The target was bis(5'-nucleosyl)-tetraphosphatase [asymmetrical] from Candidatus Marinimicrobia.

Target sequence: MTDDYDERSAGFILCKRNGETKYLLLLHGSDYWNFPKGKLESGESYLEAALRELKEETGITKIEIVDGFTFRYEYSFNAGSLRIKKLVKMFLAYYLRGDVVISYEHKRFKWSTFDEAIAILKFENIKRQLREAESFLAKKNQ

Starting minibinder sequence: MTRKELEKIDDVAGMFAEALLVDDDDDDDSTSTSVITVNVKLTIDDGSGKTKTFDLEITIKETVYSN

Predicted structure:
């Protein structure tokens, strides 16, 4: 009935529109760039978790959620005799205002154009999230 | 399996879930879903010169909703 996941996470692809479109990326302490995201806490919706994690990791709270876009991925793997299953949901939002203040868990932040982001992102899933978001925004603005 | 071994396996599975290219399904509708399964042999050193090898089967599924 309800899907059973051992862990759920949520985050934002956050887009700034002041001329050329830019996306917020965070450099993780393990030296890879990603979007802000983190684990759901007890009783949170995915969106509530995404908002909390954005605030915790970047200090940003003033955003406009973009309706109609969700990037969802799940993965499972064996751990002894058990199968562990995890889910991540990524939402899309426009940045409205506020200074970025990263948590100490991240080394840097960057507002990157699409091309800059594709050049620095290592992981194909993260690049795909960005490509899908860019495509969605382009269609929405037609 | 120790807690440390589980944590390492968990980290590796998450890295593969983000690192791998998942090809799109050719079935076309308003929802795009892609699935891949990867087998990984992970060797963990316990710090004493002993190693332990785990065979991981990682399944990754991506779905994009855009309307």
């Amino acid at each position: 009935m309800t899907d059973d996941y051992d862990e759920r996470s949520a985050g934002f692809i956050l887009c700034k529109r002041n001329g050329e479109t830019k996306y917020l990326l965070l450099l993780h302490g393990s030296d890879y760039w990603n979007f802000p995201k983190g684990k759901l806490e007890s009783g949170e919706s995915y969106l509530e978790a995404a908002l909390r994690e954005l605030k915790e990791e970047t200090g940003i709270t003033k955003i406009e959620i973009v309706d109609g876009f969700t990037f969802r991925y799940e993965y499972s793997f064996n751990a002894g005799s058990l199968r562990i299953k995890k889910l991540v949901k990524m939402f899309l939002a426009y940045y409205l205002r506020g200074d970025v203040v990263i948590s100490y868990e991240h080394k840097r932040f960057k507002w990157s154009t699409f091309d800059e982001a594709i050049a620095i992102l290592k992981f194909e899933n993260i690049k795909r999230q960005l490509r899908e978001a860019e495509s969605f925004l382009a269609k929405k603005n037609q | 399996m120790t807690r440390k071994e589980l944590e390492k396996i968990d980290d590796v599975a998450g890295m593969f879930a983000e690192a791998l290219l998942v090809d799109d399904d050719d079935d076309d509708d308003s929802t795009s879903t892609s699935v891949i399964t990867v087998n990984v042999k992970l060797t963990i050193d316990d710090g004493s010169g002993k190693t332990k090898t785990f065979d991981l089967e990682i399944t990754i599924k991506e779905t994009v909703y855009s309307n």

None of these binders was made or assayed; all structures and outcomes were computed.

## Mutant 1: p.Gly14Phe

The p.Gly14Phe mutant was predicted to bind worse than the starting design. Gly14, in the binder's helix, had only grazed target Tyr75, and with phenylalanine the binder could not be placed reliably. There was probably too little room for a ring.

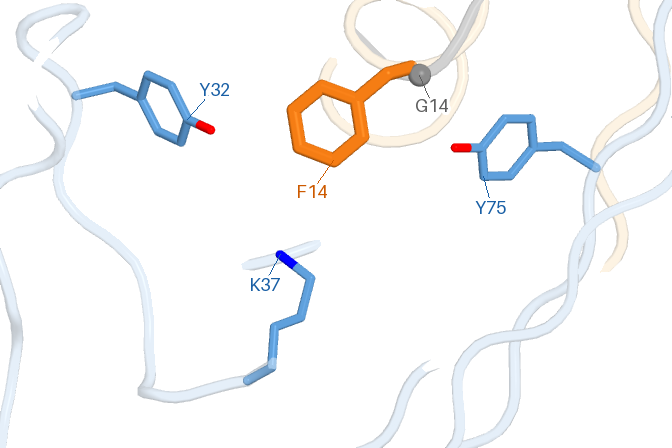
The p.Gly14Phe site, with the old residue in gray, the new in orange, and target Tyr32, Lys37 and Tyr75 in blue. In every panel, a dashed line is a polar contact in that particular model; some don't hold up in repeat predictions, and the text doesn't count them.

## Mutant 2: p.Glu62Asp

For p.Glu62Asp, the prediction was probably no real difference. Glu62, on the binder's second strand, had rested against target Phe71 and Tyr73, hydrogen-bonded to Asn125 and formed a salt bridge with Arg128. The shorter aspartate held none of these contacts, though gains elsewhere, including binder Met15 against target Tyr32, may have compensated.

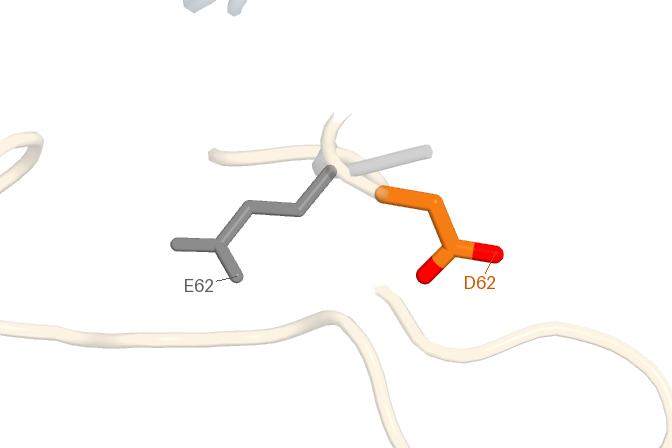
The p.Glu62Asp site, with the old binder laid onto the new pose.

## Mutant 3: p.Ala13Leu

Mutation p.Ala13Leu led to a large loss in predicted affinity. Ala13 in the binder's helix had nestled against target Tyr75 and Phe77, and leucine left no dependable model of the complex. A methyl group apparently fitted where a larger side chain could not.

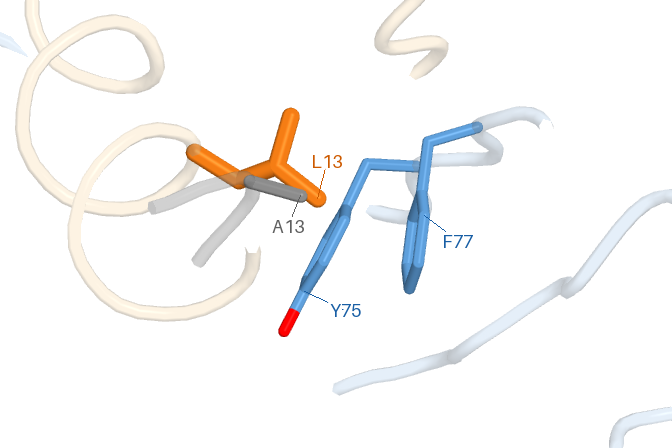
The p.Ala13Leu mutant laid onto the earlier pose, beside target Tyr75 and Phe77.

## Mutant 4: p.Ile58Ala

Modelling p.Ile58Ala suggested poorer binding. Ile58, on the binder's second strand, had only brushed target Ser76, Phe77 and Arg83. Alanine settled against Phe77, but the binder shifted, separating its Ala13 from target Tyr75 and its Asp10 from Phe77. Isoleucine's bulk may have helped position the helix.

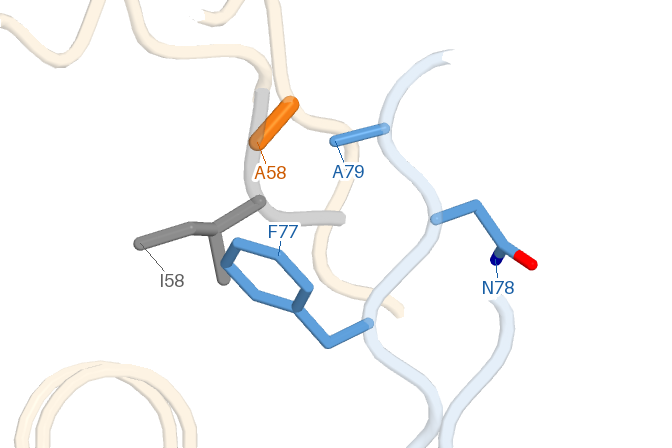
The p.Ile58Ala site near target Phe77, Asn78 and Ala79, with the old binder laid onto the new pose.

## Mutant 5: p.Thr63Asp

The binder with p.Thr63Asp was predicted to match the working design, still the starting sequence. This strand position kept its backbone hydrogen bond to target Arg72 and added a salt bridge to it. Repulsion from nearby target Glu74 may have offset the attraction.

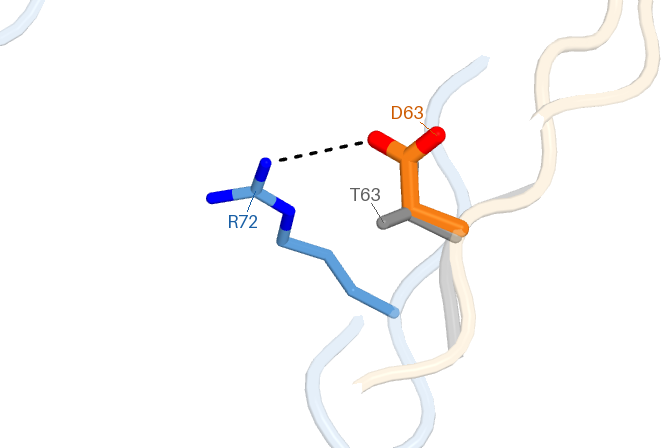
The p.Thr63Asp site with target Arg72.

## Mutant 6: p.Thr63Glu

The p.Thr63Glu mutant brought no computed gain or loss. Glutamate made the same backbone bond and salt bridge with target Arg72 without approaching Glu74. Repulsion alone therefore seemed a poor explanation for aspartate's result; this ion pair was perhaps worth little.

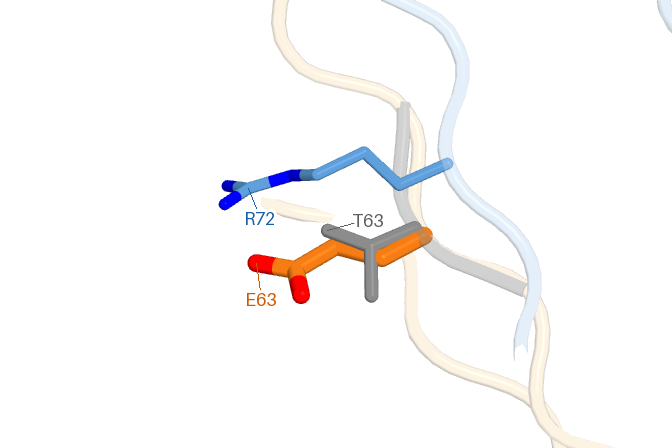
The p.Thr63Glu site with target Arg72.

## Mutant 7: p.Leu20Arg

With p.Leu20Arg, the modelled interface bound worse. Leu20, in the loop after the binder's helix, had only skimmed target Glu124 and Asn125, and arginine left the binding mode uncertain. Such faint contacts did not explain the loss.

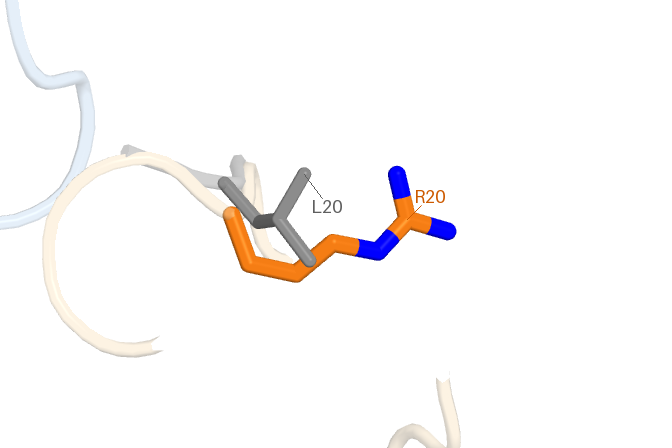
The p.Leu20Arg site in close-up.

## Mutant 8: p.Ala17Leu

The forecast for p.Ala17Leu was a large loss in affinity. Binder Ala17, a helical turn beyond Ala13, had lain against target Tyr75, and the mutant found no convincing placement. This face of the helix probably sat too close to the target to admit leucine.

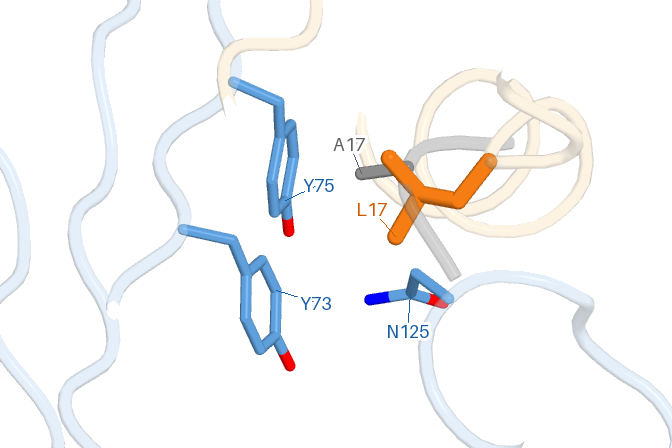
The p.Ala17Leu site with target Tyr73, Tyr75 and Asn125.

## Mutant 9: p.Glu62Thr

Mutation p.Glu62Thr gave a predicted affinity gain and entered the working design. Threonine gave up glutamate's polar bonds to target Asn125 and Arg128 but, unlike aspartate, stayed against Phe71 and Tyr73. Elsewhere, binder Ala17 gained a backbone hydrogen bond to Asn125, while binder Glu18 lost its packing against Tyr73. A compact, uncharged side chain plausibly suited this aromatic patch better than either acid.

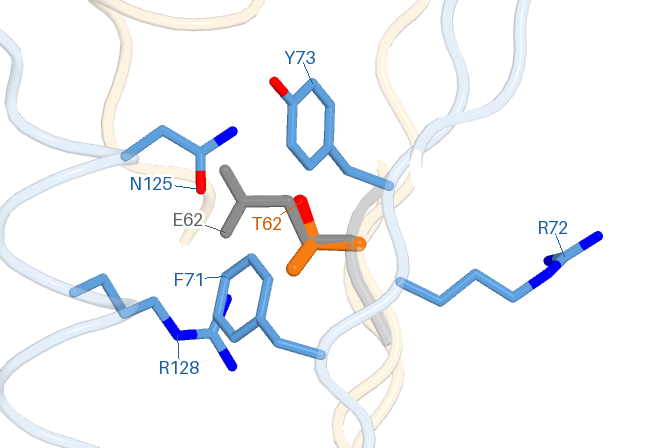
The p.Glu62Thr site with target Phe71, Tyr73, Asn125 and Arg128.

## Mutant 10: p.Asp55Leu

Modelling p.Asp55Leu suggested unchanged binding relative to the new working design. Both residues at this strand position hydrogen-bonded to target Asn78 through the backbone, which probably made the side chain unimportant.

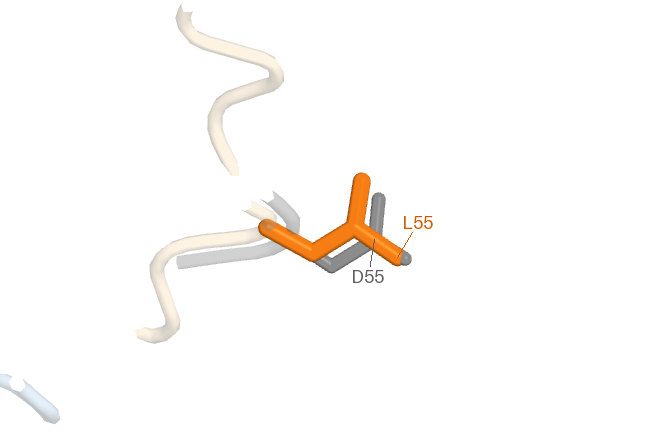
The p.Asp55Leu site in close-up.

## Mutant 11: p.Leu20Ile

The binder with p.Leu20Ile was expected to bind about as well as the working design. Like leucine, isoleucine made only glancing contact with target Glu124 and Asn125, consistent with a conservative swap at the edge of the interface.

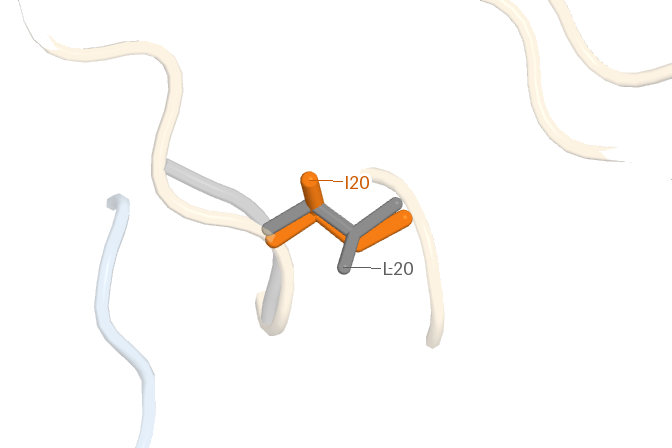
The p.Leu20Ile site in close-up.

## Mutant 12: p.Glu18Met

The p.Glu18Met mutant was a keeper, predicted to bind better. Glu18 in the binder's helix had hydrogen-bonded to target Asn34 and Tyr73 and paired with Lys37. Methionine surrendered those links, retained the packing against target Phe123 and Ile126, and reached Tyr32. Its backbone bonded to target Glu124 as well as Asn125, while binder Ala19 lost its bond to Glu124 and binder Ala17 met Tyr73. A flexible nonpolar chain probably suited this largely hydrophobic pocket because it avoided the cost of stripping water from a carboxylate.

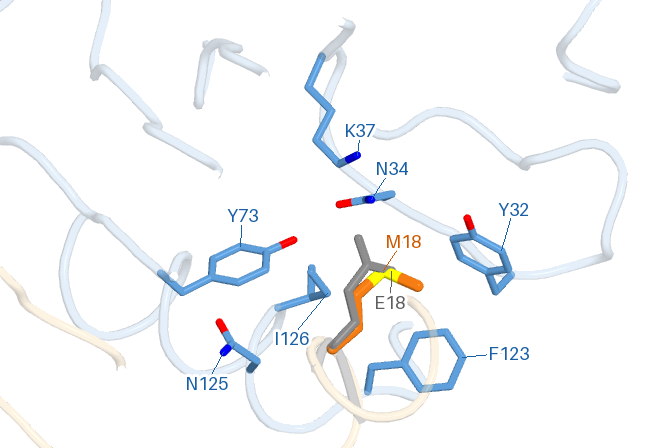
The p.Glu18Met site with target Tyr32, Asn34, Lys37, Phe123 and Ile126.

## Mutant 13: p.Ile9Trp

With p.Ile9Trp, the interface was computed to bind far worse. Ile9 in the binder's helix had leaned on target Phe77, which tryptophan hardly touched. Backbone hydrogen bonds from binder Asp55 and Glu57 to target Asn78 and Arg83, respectively, also vanished, suggesting that the bulky indole disturbed the surrounding fit.

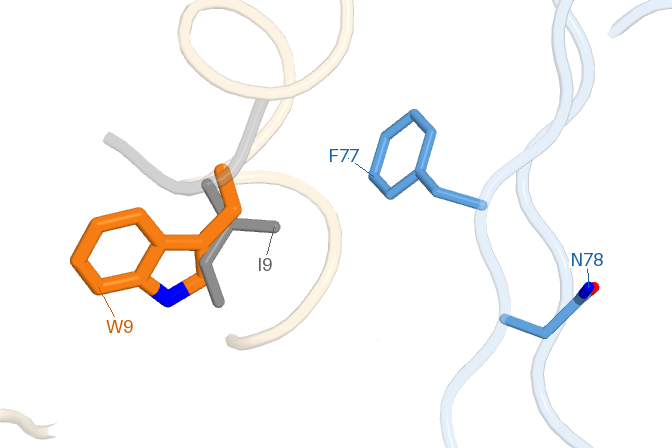
The p.Ile9Trp site with target Phe77 and Asn78.

## Mutant 14: p.Ser66Arg

The prediction for p.Ser66Arg was a probable gain in affinity, and it joined Thr62 and Met18 in the working design. At the end of the binder's second strand, arginine preserved serine's contact with target Phe136 and added a salt bridge to Glu132. That pairing apparently outweighed the like charge of nearby target Arg128.

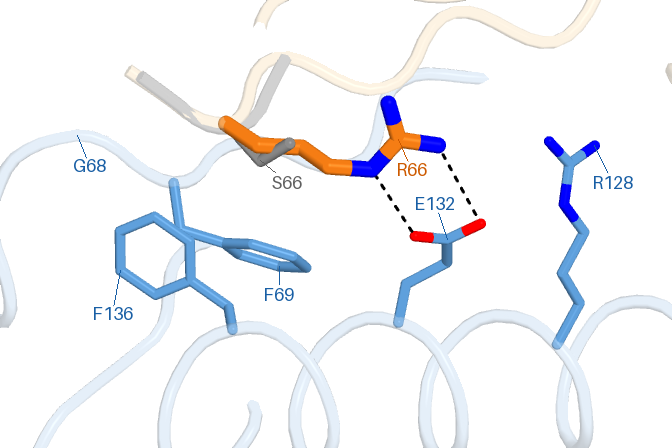
The p.Ser66Arg site with target Arg128, Glu132 and Phe136.

## Mutant 15: p.Ala13Val

Mutation p.Ala13Val produced a predicted affinity loss. Valine still lay against target Tyr75 and Phe77, but binder Met1 left target Ala79 and binder Asp10 left Phe77, amid rearranged bonds to target Asn78. The penalty was milder than leucine's, as would fit crowding that grew with side-chain size.

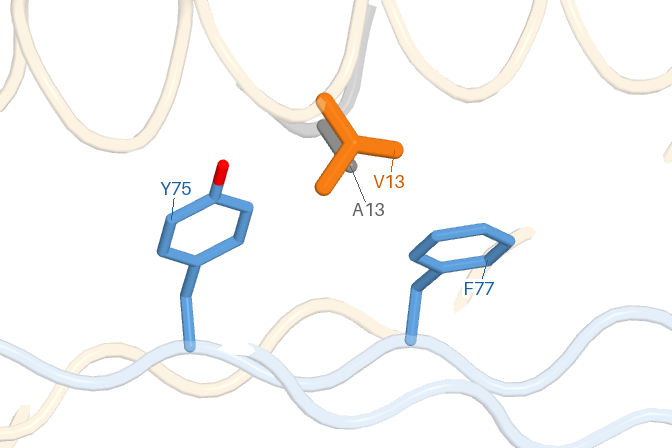
The p.Ala13Val site with target Tyr75 and Phe77.

## Mutant 16: p.Leu20Met

Calculations on p.Leu20Met suggested unchanged binding. Methionine made no lasting contact, so leucine's light touch on target Glu124 and Asn125 seemed dispensable. Since arginine had fared worse, nonpolar character may have mattered to the binder's own loop.

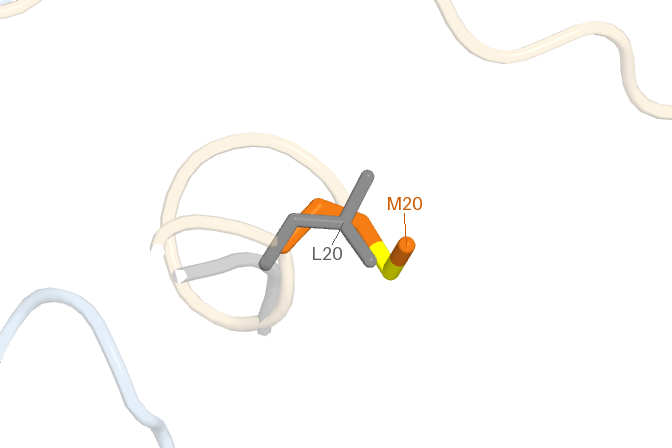
The p.Leu20Met site in close-up.

## Mutant 17: p.Met15Glu

The binder with p.Met15Glu matched the working design in predicted affinity. Either residue at this helix position rested on target Phe123, glutamate perhaps using its methylene groups while leaving its charge in water.

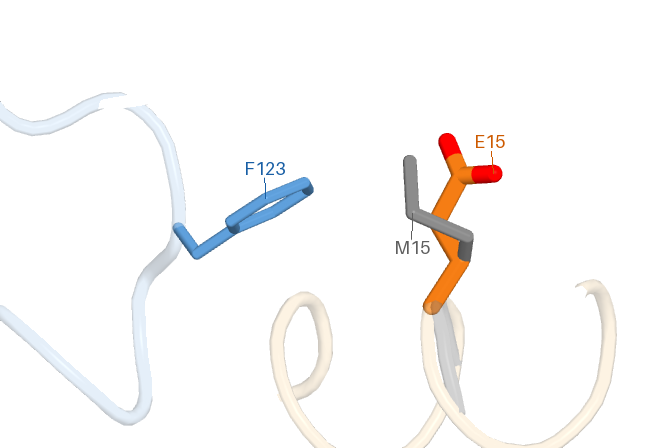
The p.Met15Glu site with target Phe123.

## Mutant 18: p.Tyr65Asp

The p.Tyr65Asp mutant showed neither gain nor loss in modelled binding. Aspartate lost tyrosine's packing against target Thr70, and binder Thr62 parted from target Tyr73. The backbone hydrogen bond to Thr70 survived and was probably this strand position's main contribution.

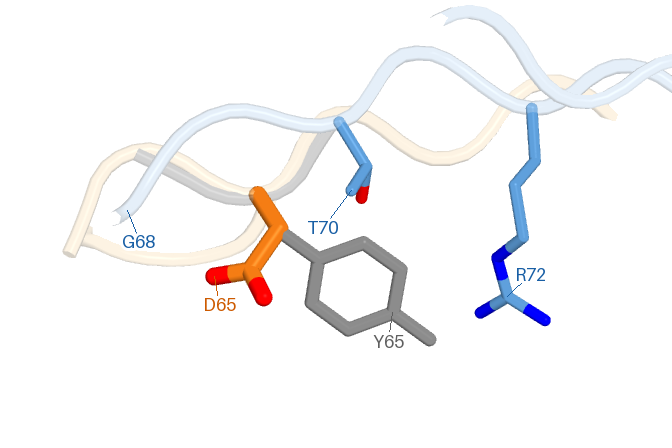
The p.Tyr65Asp site with target Gly68, Thr70 and Arg72.

## What the target wanted

The best design was p.Glu18Met+p.Glu62Thr+p.Ser66Arg, with a confidently modelled interface and far better predicted binding than the start.

Final sequence: MTRKELEKIDDVAGMFAMALLVDDDDDDDSTSTSVITVNVKLTIDDGSGKTKTFDLEITIKTTVYRN

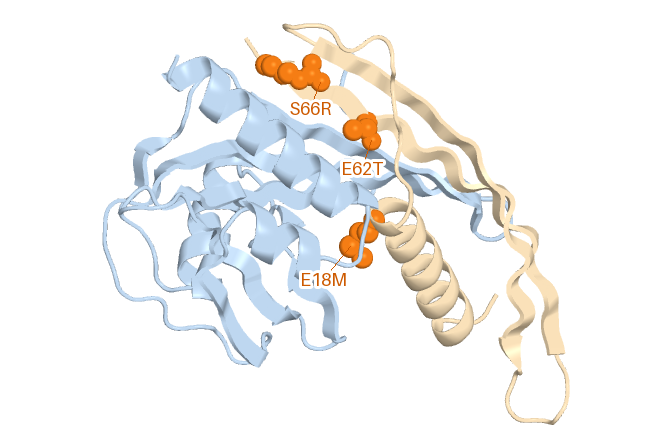
The final complex, with the target pale blue, the binder pale orange and the mutated side chains as orange spheres.

The predictions favored a binder strand paired with the target's backbone, joining binder Thr59, Lys61, Thr63 and Tyr65 to target Ser76, Glu74, Arg72 and Thr70. Along it, they preferred compact, neutral Thr62 against target Phe71 and Tyr73, long, positive Arg66 beside target Glu132, and isoleucine over alanine at binder position 58.

On the binder's helix, they favored nonpolar Met18 among target Tyr32, Phe123 and Ile126, aliphatic Ile9 against target Phe77, and small residues at 13, 14 and 17, facing target Tyr75. The changes to avoid were added bulk at binder positions 9, 13, 14 and 17, and arginine at 20. The substitutions tried at 15, 55, 63 and 65 made little predicted difference, even when they added a salt bridge.